# Antibody substitutions against an acyl carrier protein

The target was an acyl carrier protein from Coriobacteriia.

Target sequence: MFESVKDILEHYTEYEVREDSSLMGDLRLSSFDLAAIVAEFEDRFSITVDDRDIVNLVTVQDVIDYLEKKTR

Starting antibody Fv, with heavy (H:) and light (L:) chains each numbered sequentially: VH: EVQLVQSGAEVKKPGSSVKVSCKASGGKLGLQVFSWVRQAPGQGLEWMGGYVTVFQGTNYAQKFQGRVTITADESTSTAYMELSSLRSEDTAVYYCARILLLPPKTPRSSGGALDYWGQGTLVTVSS VL: DIQMTQSPSSLSASVGDRVTITCRASQSISSYLNWYQQKPGKAPKLLIYDASTLQSGVPSRFSGSGSGTDFTLTISSLQPEDFATYYCQQGLGFPLTFGQGTKLEIK

Predicted complex (target, then binder):
């Protein structure tokens, strides 16, 4: 799961993607970047992301945990 | 399919403000990225700003910074654009449009295309 | 800001003609170039995004090409309903910017 998440995030950031990286802080993703990233995840993993869940996804690890839950 | 329906035409006096609404149907409003584009009579298209609803994120064109406020109400699936300190040169048709964010080919590319448009709202500023 | 320049400003053509409209960016925008059609009294309609990808429902007589700074919209066989003004727009970054438009009149 980490490698799949990293593959997408690397298109949006110049910074190293680590599991503990914060999306807006360490990776410096804008809200516009995050909207595009969510759309790519929905397409890649054939899931629907709940808008209320998005605001709680702060780190790469939070994204991984969420995607693993949604893809079971 | 997303449909965007805008509020009706308005006539305003110089120095006042206008707030145009854009109601979306279809798709998820919170993940959608909206923008406002205006077109003065006989003129081209001018991008004013964009908004990401779920993050309440904004990007305003420098020309409108300080005069434009873009917001949304998720409970009614409605986006808003407010333009203050109106002048006669603000007479235009105002469009809301959805930004289709394109995957970046280089880091930090964050623009897009405008794939669905509202019908437009004529705002006339005259004394 | 990235300036977009279209040519020609206007043109007349006959039904069945091949029409080309060009767009030039003030700096490289890779393939982040979009084309719109606008008919009088109507909102613009996206035709082509990412230089060459047709939007769903757009007739195949429309095509786009180019990368970097120079882009072309082609209508392979002009139809009466293609009377409109055409705009290019760079989608590389904010602020989004448009060309000044090309008015296509059908003889």
């Amino acid at each position: 799961m980490f490698e799949s998440v990293k593959d997408i995030l690397e298109h949006y950031t110049e910074y190293e993607v680590r599991e503990d990286s914060s999306l807006m802080g360490d990776l410096r993703l804008s809200s516009f970047d995050l909207a595009a990233i969510v759309a790519e995840f929905e397409d890649r993993f054939s899931i629907t992301v709940d808008d209320r869940d998005i605001v709680n996804l702060v780190t790469v690890q939070d994204v991984i945990d969420y995607l693993e839950k949604k893809t079971r | 399919e997303v449909q965007l329906v805008q509020s009706g035409a308005e006539v305003k006096k110089p120095g006042s403000s206008v707030k145009v609404s854009c109601k979306a149907s279809g798709g998820k409003l919170g993940l959608q990225v909206f923008s406002w584009v205006r077109q003065a009579p006989g003129q081209g298209l001018e991008w004013m700003g964009g908004y990401v609803t779920v993050f309440q994120g904004t990007n305003y064109a420098q020309k409108f910074q300080g005069r434009v406020t873009i917001t949304a109400d998720e409970s009614t699936s409605t986006a808003y654009m407010e333009l203050s300190s109106l002048r006669s040169e603000d007479t235009a048709v105002y469009y809301c449009a959805r930004i289709l964010l394109l995957p970046p080919k280089t880091p930090r590319s964050s623009g897009g295309a405008l794939d669905y448009w509202g019908q437009g709202t004529l705002v006339t500023v005259s004394s | 800001d990235i300036q977009m320049t279209q040519s020609p400003s206007s043109l007349s053509a006959s039904v069945g003609d091949r029409v080309t409209i060009t767009c030039r960016a003030s700096q490289s925008i890779s393939s982040y170039l979009n084309w719109y059609q606008q008919k009088p009294g109507k909102a613009p309609k996206l035709l082509i995004y990412d230089a060459s990808t047709l939007q769903s429902g757009v007739p195949s007589r429309f095509s786009g090409s180019g990368s970097g700074t120079d882009f072309t919209l082609t209508i392979s066989s002009l139809q009466p309903e293609d009377f409109a003004t055409y705009y290019c727009q760079q989608g590389l970054g904010f602020p989004l910017t448009f060309g000044q438009g090309t008015k296509l009149e059908i003889k």

All structures and changes in binding described here came from computation, not from measurement.

## CDR-H1 and the target's Asp51

Step 1 introduced H:G30S/H:L31R, and the variant was predicted to bind better than the starting design. H:Leu31 had rested against the target's Val38 and Ile54. Arginine instead formed salt bridges with Glu42 and Asp51 and a hydrogen bond to the backbone of Val49 (residues without a prefix are the target's). H:Ser30 hydrogen-bonded to Asp51, as the glycine backbone had, and H:Lys28 gained a salt bridge there. Positive charge seemed to suit this acidic patch, though the two substitutions were not tested separately. The variant became the template, the best design so far and the basis for further changes.

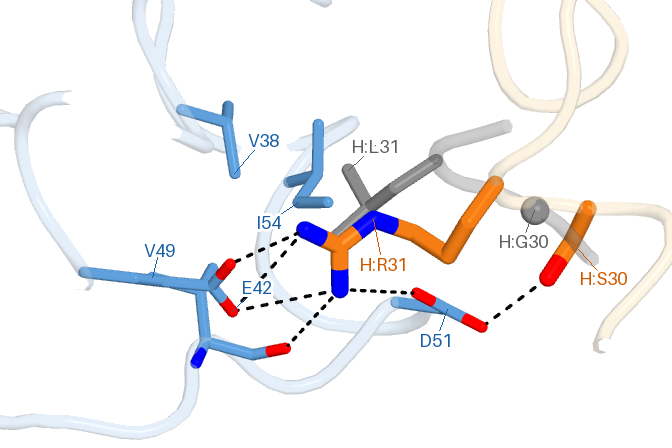
H:G30S/H:L31R near the target's Glu42, Val49 and Asp51, with old side chains in gray, new ones in orange and target residues in blue. Only one of the repeated predictions is pictured each time, with dashes for its possible hydrogen bonds; the discussion ignores those that don't recur across predictions.

## CDR-H2 and the surface around Phe32 and Ile54

With H:F55Y in step 2, predicted binding stayed about the same. The phenylalanine lay against Ser31, Leu34 and Ile54, and tyrosine kept those contacts while reaching Met24 and Val55. H:Arg108 also settled against Glu14. The shared aromatic ring probably did the useful work, and the template kept phenylalanine.

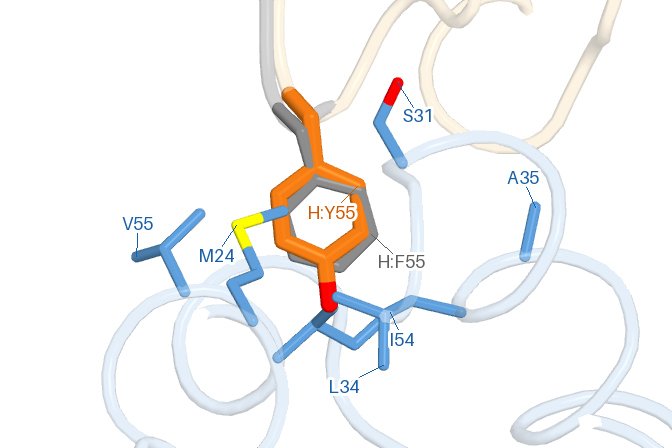
H:F55Y beside the target's Met24, Ser31, Leu34, Ile54 and Val55.

Step 3, H:V54T/H:S109R, ranked lower. H:Val54 had packed against Ile54, whereas threonine only grazed Ile54 and Asp51, and the salt bridge from H:Lys28 to Asp51 disappeared. H:Arg109 stayed as marginal to Asp33 as the serine had been. Trading a methyl for a hydroxyl may have spoiled a hydrophobic contact, but either substitution could have been responsible.

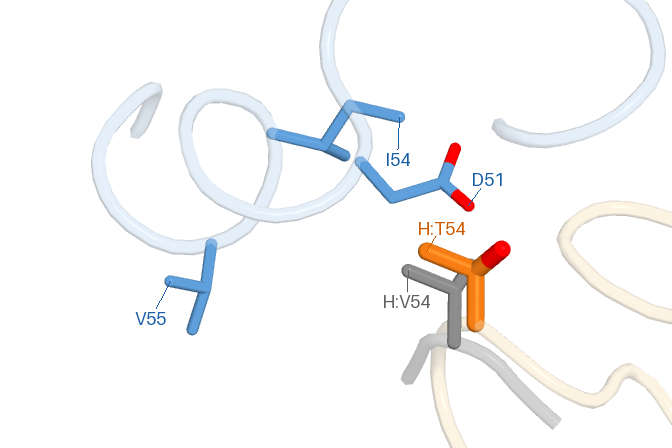
H:V54T near the target's Asp51, Ile54 and Val55.

Computed binding fell sharply in step 4 with H:V54S/H:I99A/H:T106S/L:F94L. No reliable pose emerged, so the new contacts were unknown. In the template, H:Val54 met Ile54 and L:Phe94 met Phe32, while H:Ile99 and H:Thr106 only brushed Phe32 and His11, respectively. Every replacement was smaller, and together they plausibly removed too much nonpolar surface.

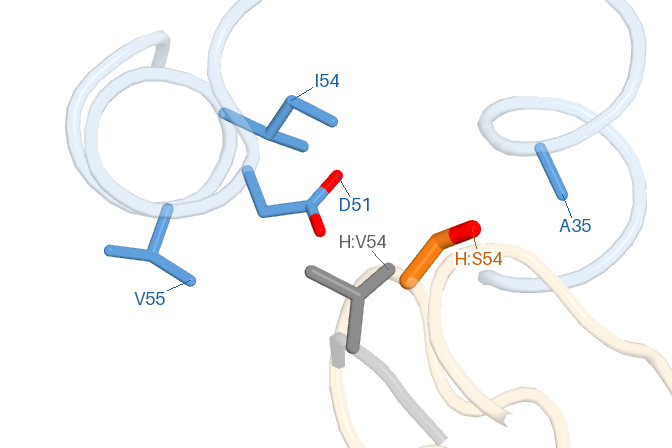
H:V54S laid onto the template's pose, with the target's Ala35, Asp51, Ile54 and Val55.

Step 5 tried H:Y51F/H:I99L and came out level in the prediction. Position H:51 remained at the fringe of Phe32 with or without its hydroxyl. H:Leu99 packed against that ring more fully than isoleucine had, but the closer fit brought no evident gain, and neither substitution was kept.

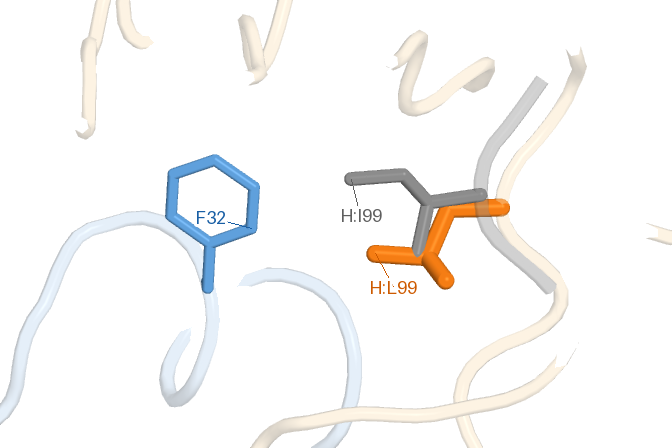
H:I99L next to the target's Phe32.

H:Y51R, in step 6, also left the ranking about where it was. Like tyrosine, arginine made only glancing contact with Phe32. Elsewhere, H:Arg31 added packing against Val38 and Val49, and H:Phe55 against Ala35. Tolerance of such different chemistry suggested that H:51 contributed little directly, and tyrosine stayed.

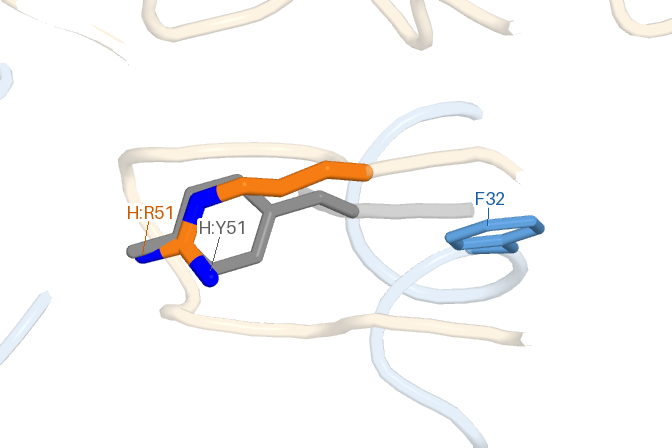
H:Y51R next to the target's Phe32.

Predicted binding was weaker after H:T58L in step 7. Threonine had been just within reach of Phe32, and leucine made no lasting contact with the target. H:Phe55 gained packing against Ala35 and H:Leu101 against Phe32, so the contacts did not readily explain the decline.

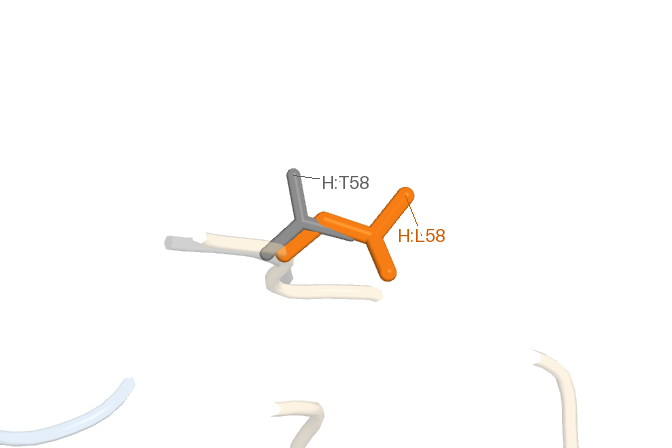
H:T58L, with no target residue close enough to be drawn.

Step 8 combined H:Y51D/L:F94D and came out far behind in the prediction. The complex could not be modelled with confidence. Both original rings had faced Phe32, L:Phe94 closely and H:Tyr51 loosely. Carboxylates are poor partners for a phenyl ring, and an acidic target may also repel them. Since H:51 had accepted other residues, L:Phe94 was the likelier loss, although aspartate at H:51 was never tested alone.

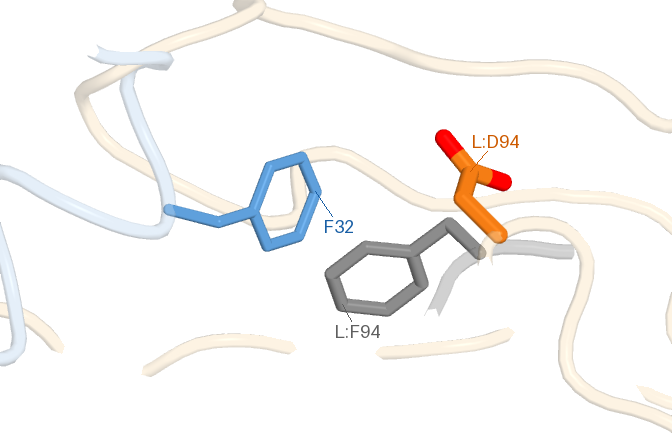
L:F94D laid onto the template's pose, beside the target's Phe32.

## CDR-H1 and its heavy-chain neighbors

In step 9, H:S30F/H:R31Y was predicted to bind worse. H:Phe30 found no stable contact to replace the serine's hydrogen bond to Asp51. H:Tyr31 merely skimmed Asp51, giving up the arginine's salt bridges and its bond to the Val49 backbone, and H:Lys28 lost its salt bridge too. Bulky, uncharged rings appeared to be a poor match for these carboxylates.

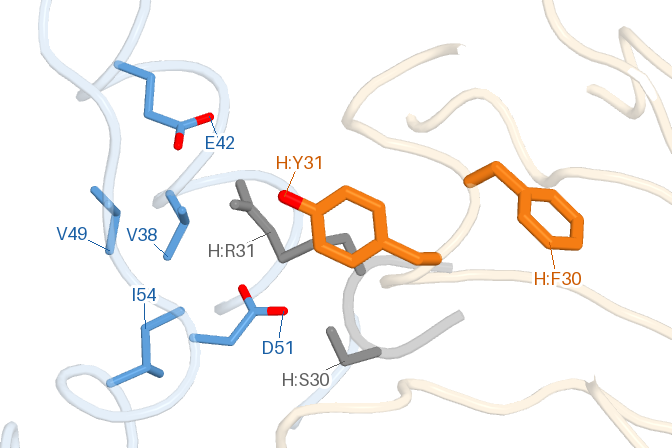
H:S30F/H:R31Y near the target's Val38, Glu42, Val49 and Asp51.

Step 10 made the single substitution H:T53V, and computed binding went up. Neither threonine nor valine held a contact with the target, so the interface offered no direct explanation. The similarly shaped but nonpolar valine may have helped CDR-H2 pack within the antibody. This variant became the template.

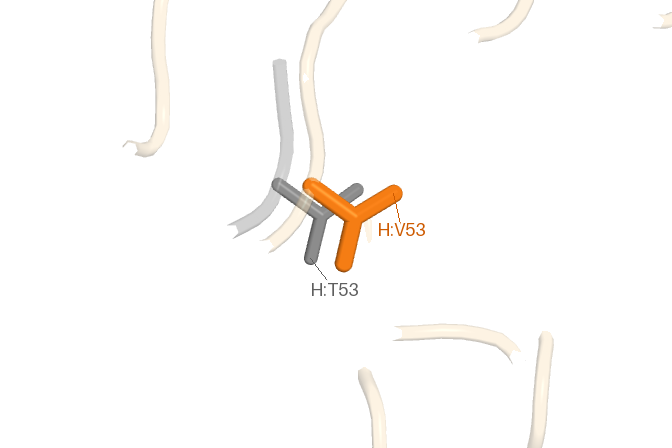
H:T53V, with no target residue near enough to be shown.

H:R31A/H:N59T ranked far lower in step 11. Alanine was too short to reach Glu42, Asp51 or the Val49 backbone, and made no persistent target contact. H:Thr59 lay against Phe32 as the asparagine had, and H:Val54 gained packing against Ile54. That pattern pointed to the missing arginine as the main cost, without proving it.

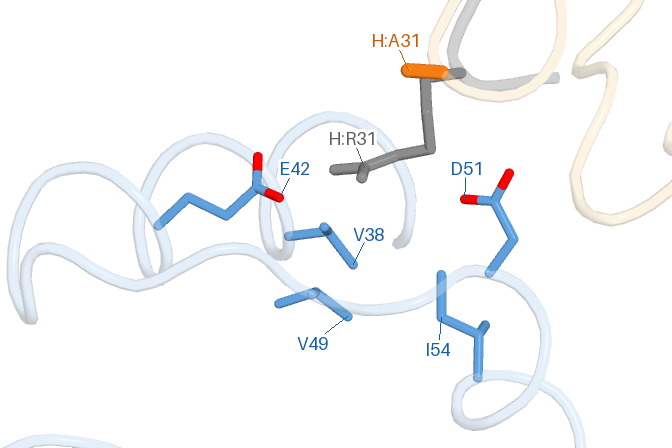
H:R31A near the target's Val38, Glu42, Val49 and Asp51.

Step 12 brought in H:K28R/H:L29F/H:F55Y/H:S110I, and predicted binding was much stronger. H:Lys28 had by then only a faint contact with Asp51, whereas arginine formed a salt bridge. In CDR-H3, H:Ser110 had hovered near Ser30, Phe32 and Asp33; isoleucine packed against the latter two and hydrogen-bonded to Asp33 through its own backbone. H:Phe29, like the leucine, had no regular target contact, and H:Tyr55 kept the phenylalanine's partners, Ser31, Leu34 and Ile54. H:Val54 picked up packing against Ile54.

Because H:F55Y alone had been neutral, the new salt bridge and the added nonpolar bulk beside Phe32 were the more plausible contributors, though neither was isolated. All four substitutions entered the template.

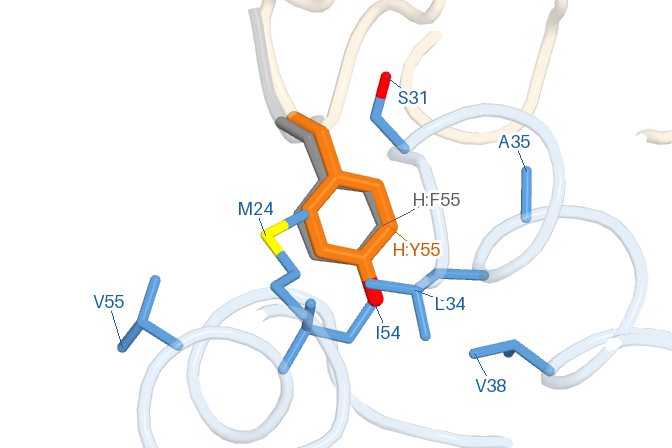
H:F55Y with the target's Ser31, Leu34, Ile54 and neighboring residues.

## CDR-H3 and the loops facing Asp51 and Ile54

Step 13, H:L101F/H:S109P, came out behind in the prediction. H:Phe101 covered Ala35 and Ala36 just as leucine had, so the larger side chain found no new partner. Proline lost the serine's slight contact with Asp33. These small differences explained little, although proline might have constrained the loop next to H:Ile110.

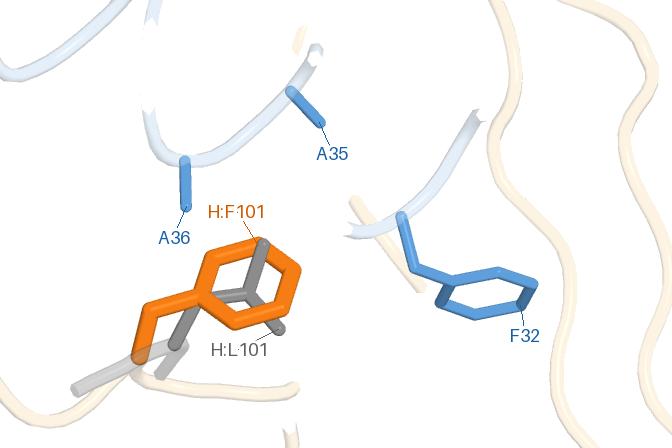
H:L101F beside the target's Phe32, Ala35 and Ala36.

The step 14 variant, H:R28M/H:S30K/H:Y51R/H:P104M, was predicted to bind far worse. Methionine at H:28 could not keep the salt bridge to Asp51, and H:Lys30 leaned against that residue without the serine's hydrogen bond. H:Arg51 remained peripheral to Phe32, while H:Met104 preserved the proline's contacts with His11 and Tyr12. Packing also disappeared between H:Val54 and Asp51 and between H:Pro107 and Glu14.

H:Arg31 gained packing against Asp51, and an unfavorable approach of H:Glu74 to the same aspartate went away, but these evidently did not compensate. Losing polar bonds to Asp51 was a likely cause, and added positive charge was no remedy.

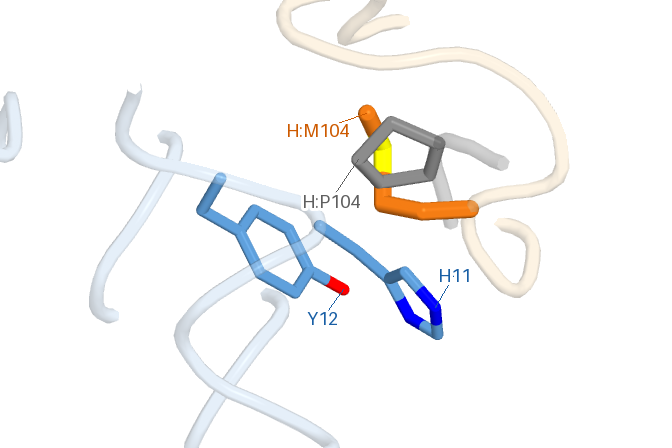
H:P104M against the target's His11 and Tyr12.

With H:P104D/H:R108K in step 15, computed binding went down. Aspartate largely withdrew from His11 and Tyr12, where proline had packed. H:Lys108 formed a salt bridge with Glu14, whereas arginine had only skirted His11, Tyr12 and Asp33. The new ion pair apparently could not offset losing the proline's packing or rigidity.

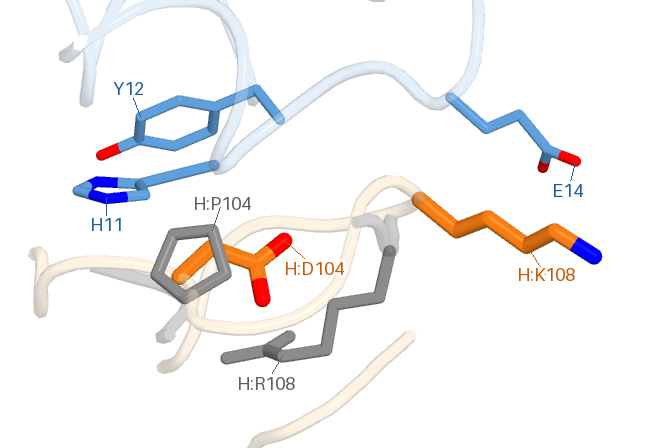
H:P104D/H:R108K near the target's His11, Tyr12 and Glu14.

Step 16 applied H:R28K/H:R31L/H:P107K/H:I110S and ranked much lower. H:Lys28 lost hold of Asp51, and H:Leu31 simply rested against it, without the arginine's salt bridges or its bond to Val49. H:Pro107 had packed against Thr13 and Glu14, but lysine only brushed Glu10 and His11. H:Ser110 hydrogen-bonded to Asp33 yet lacked the isoleucine's packing there and on Phe32. H:Ser30 added some packing against Asp51. With several regions weakened at once, no single substitution could be blamed.

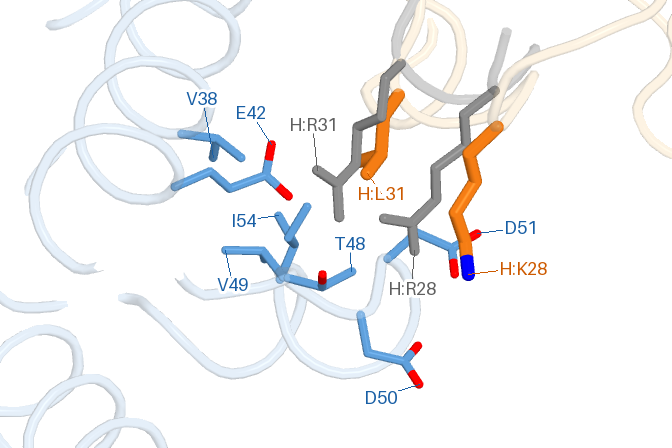
H:R28K/H:R31L near the target's Glu42, Val49, Asp51 and Ile54.

Predicted binding was far weaker for H:S30G/H:R31L/H:V52A/H:P104R in step 17. H:Gly30 bonded to Asp51 through its backbone, and H:Leu31 packed against Val38, Asp51 and Ile54, but the salt bridges from both H:31 and the unchanged H:Arg28 were gone. H:Ala52 still met Ser31 and Phe32 as valine had, while H:Arg104 kept Tyr12 and lost His11.

In CDR-H2, H:Val54 gained a hydrogen bond to Ser31 but stopped packing against Asp51. H:Tyr55 left Ser31, reached Met24 and bonded to the Ile54 backbone. These new contacts seemed a poor exchange for the charge pairing at the acidic patch.

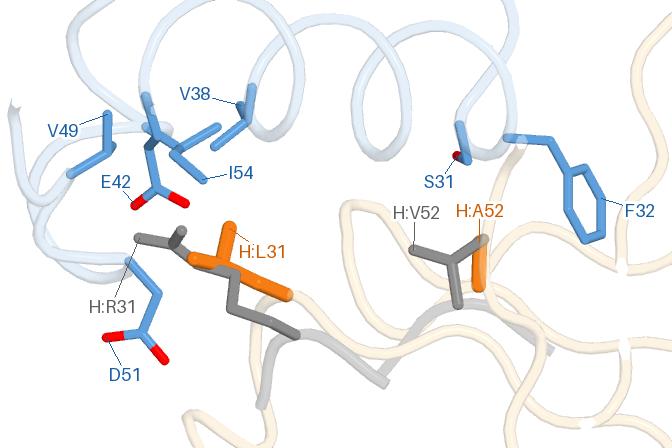
H:R31L/H:V52A with the target's Ser31, Phe32, Val38, Glu42, Asp51 and Ile54.

Step 18, H:Y55F/H:K105I, made little difference to computed binding. Phenylalanine kept Ser31, Leu34 and Ile54 and added Ala35, while H:Ile105 lost the lysine's fleeting contact with His11. H:Arg108 gained a salt bridge with Glu14, but H:Arg31 no longer packed against Ile54, nor H:Ile110 against Asp33. As in step 2, the hydroxyl at H:55 looked dispensable. The template was unchanged.

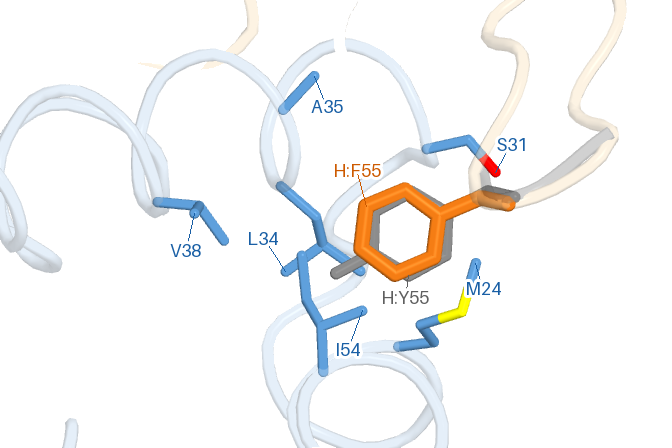
H:Y55F beside the target's Ser31, Leu34, Ala35 and Ile54.

## The whole interface

The best design was the template from step 12, carrying H:K28R/H:L29F/H:G30S/H:L31R/H:T53V/H:F55Y/H:S110I. It was predicted to bind far better than the starting antibody, and its interface was modelled with confidence.

Final sequence: VH: EVQLVQSGAEVKKPGSSVKVSCKASGGRFSRQVFSWVRQAPGQGLEWMGGYVVVYQGTNYAQKFQGRVTITADESTSTAYMELSSLRSEDTAVYYCARILLLPPKTPRSIGGALDYWGQGTLVTVSS VL: DIQMTQSPSSLSASVGDRVTITCRASQSISSYLNWYQQKPGKAPKLLIYDASTLQSGVPSRFSGSGSGTDFTLTISSLQPEDFATYYCQQGLGFPLTFGQGTKLEIK

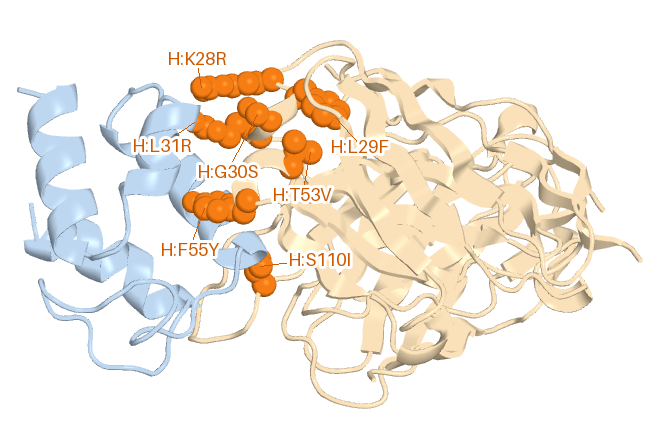
The final complex, with the target in pale blue, the antibody in pale orange and side chains that differ from the start as orange spheres.

The predictions favored positive charge placed precisely at the target's acidic patch: H:Arg31 bridging Glu42 and Asp51, H:Arg28 paired with Asp51, and a small hydrogen-bonding H:Ser30 between them. Every variant that gave up H:Arg31 ranked lower, though each carried other substitutions too.

Around Phe32 and Ile54, they favored mostly nonpolar packing. H:Val33, H:Val52, H:Asn59, H:Ile110 and L:Phe94 surrounded Phe32, while H:Val54 and either phenylalanine or tyrosine at H:55 covered Ile54. In CDR-H3, leucine sufficed at H:101 over Ala35 and Ala36, and the prolines at H:104 and H:107 fitted the stretch from His11 to Glu14. Away from the target, valine was preferred to threonine at H:53, and threonine to leucine at H:58.

The predictions argued against uncharged residues at H:31, smaller or more polar ones at H:54 and L:94, acidic side chains beside Phe32, and replacing the contacting prolines, although all these warnings came from combined substitutions. Extra positive charge outside the acidic patch brought no predicted benefit, even where it made a new salt bridge.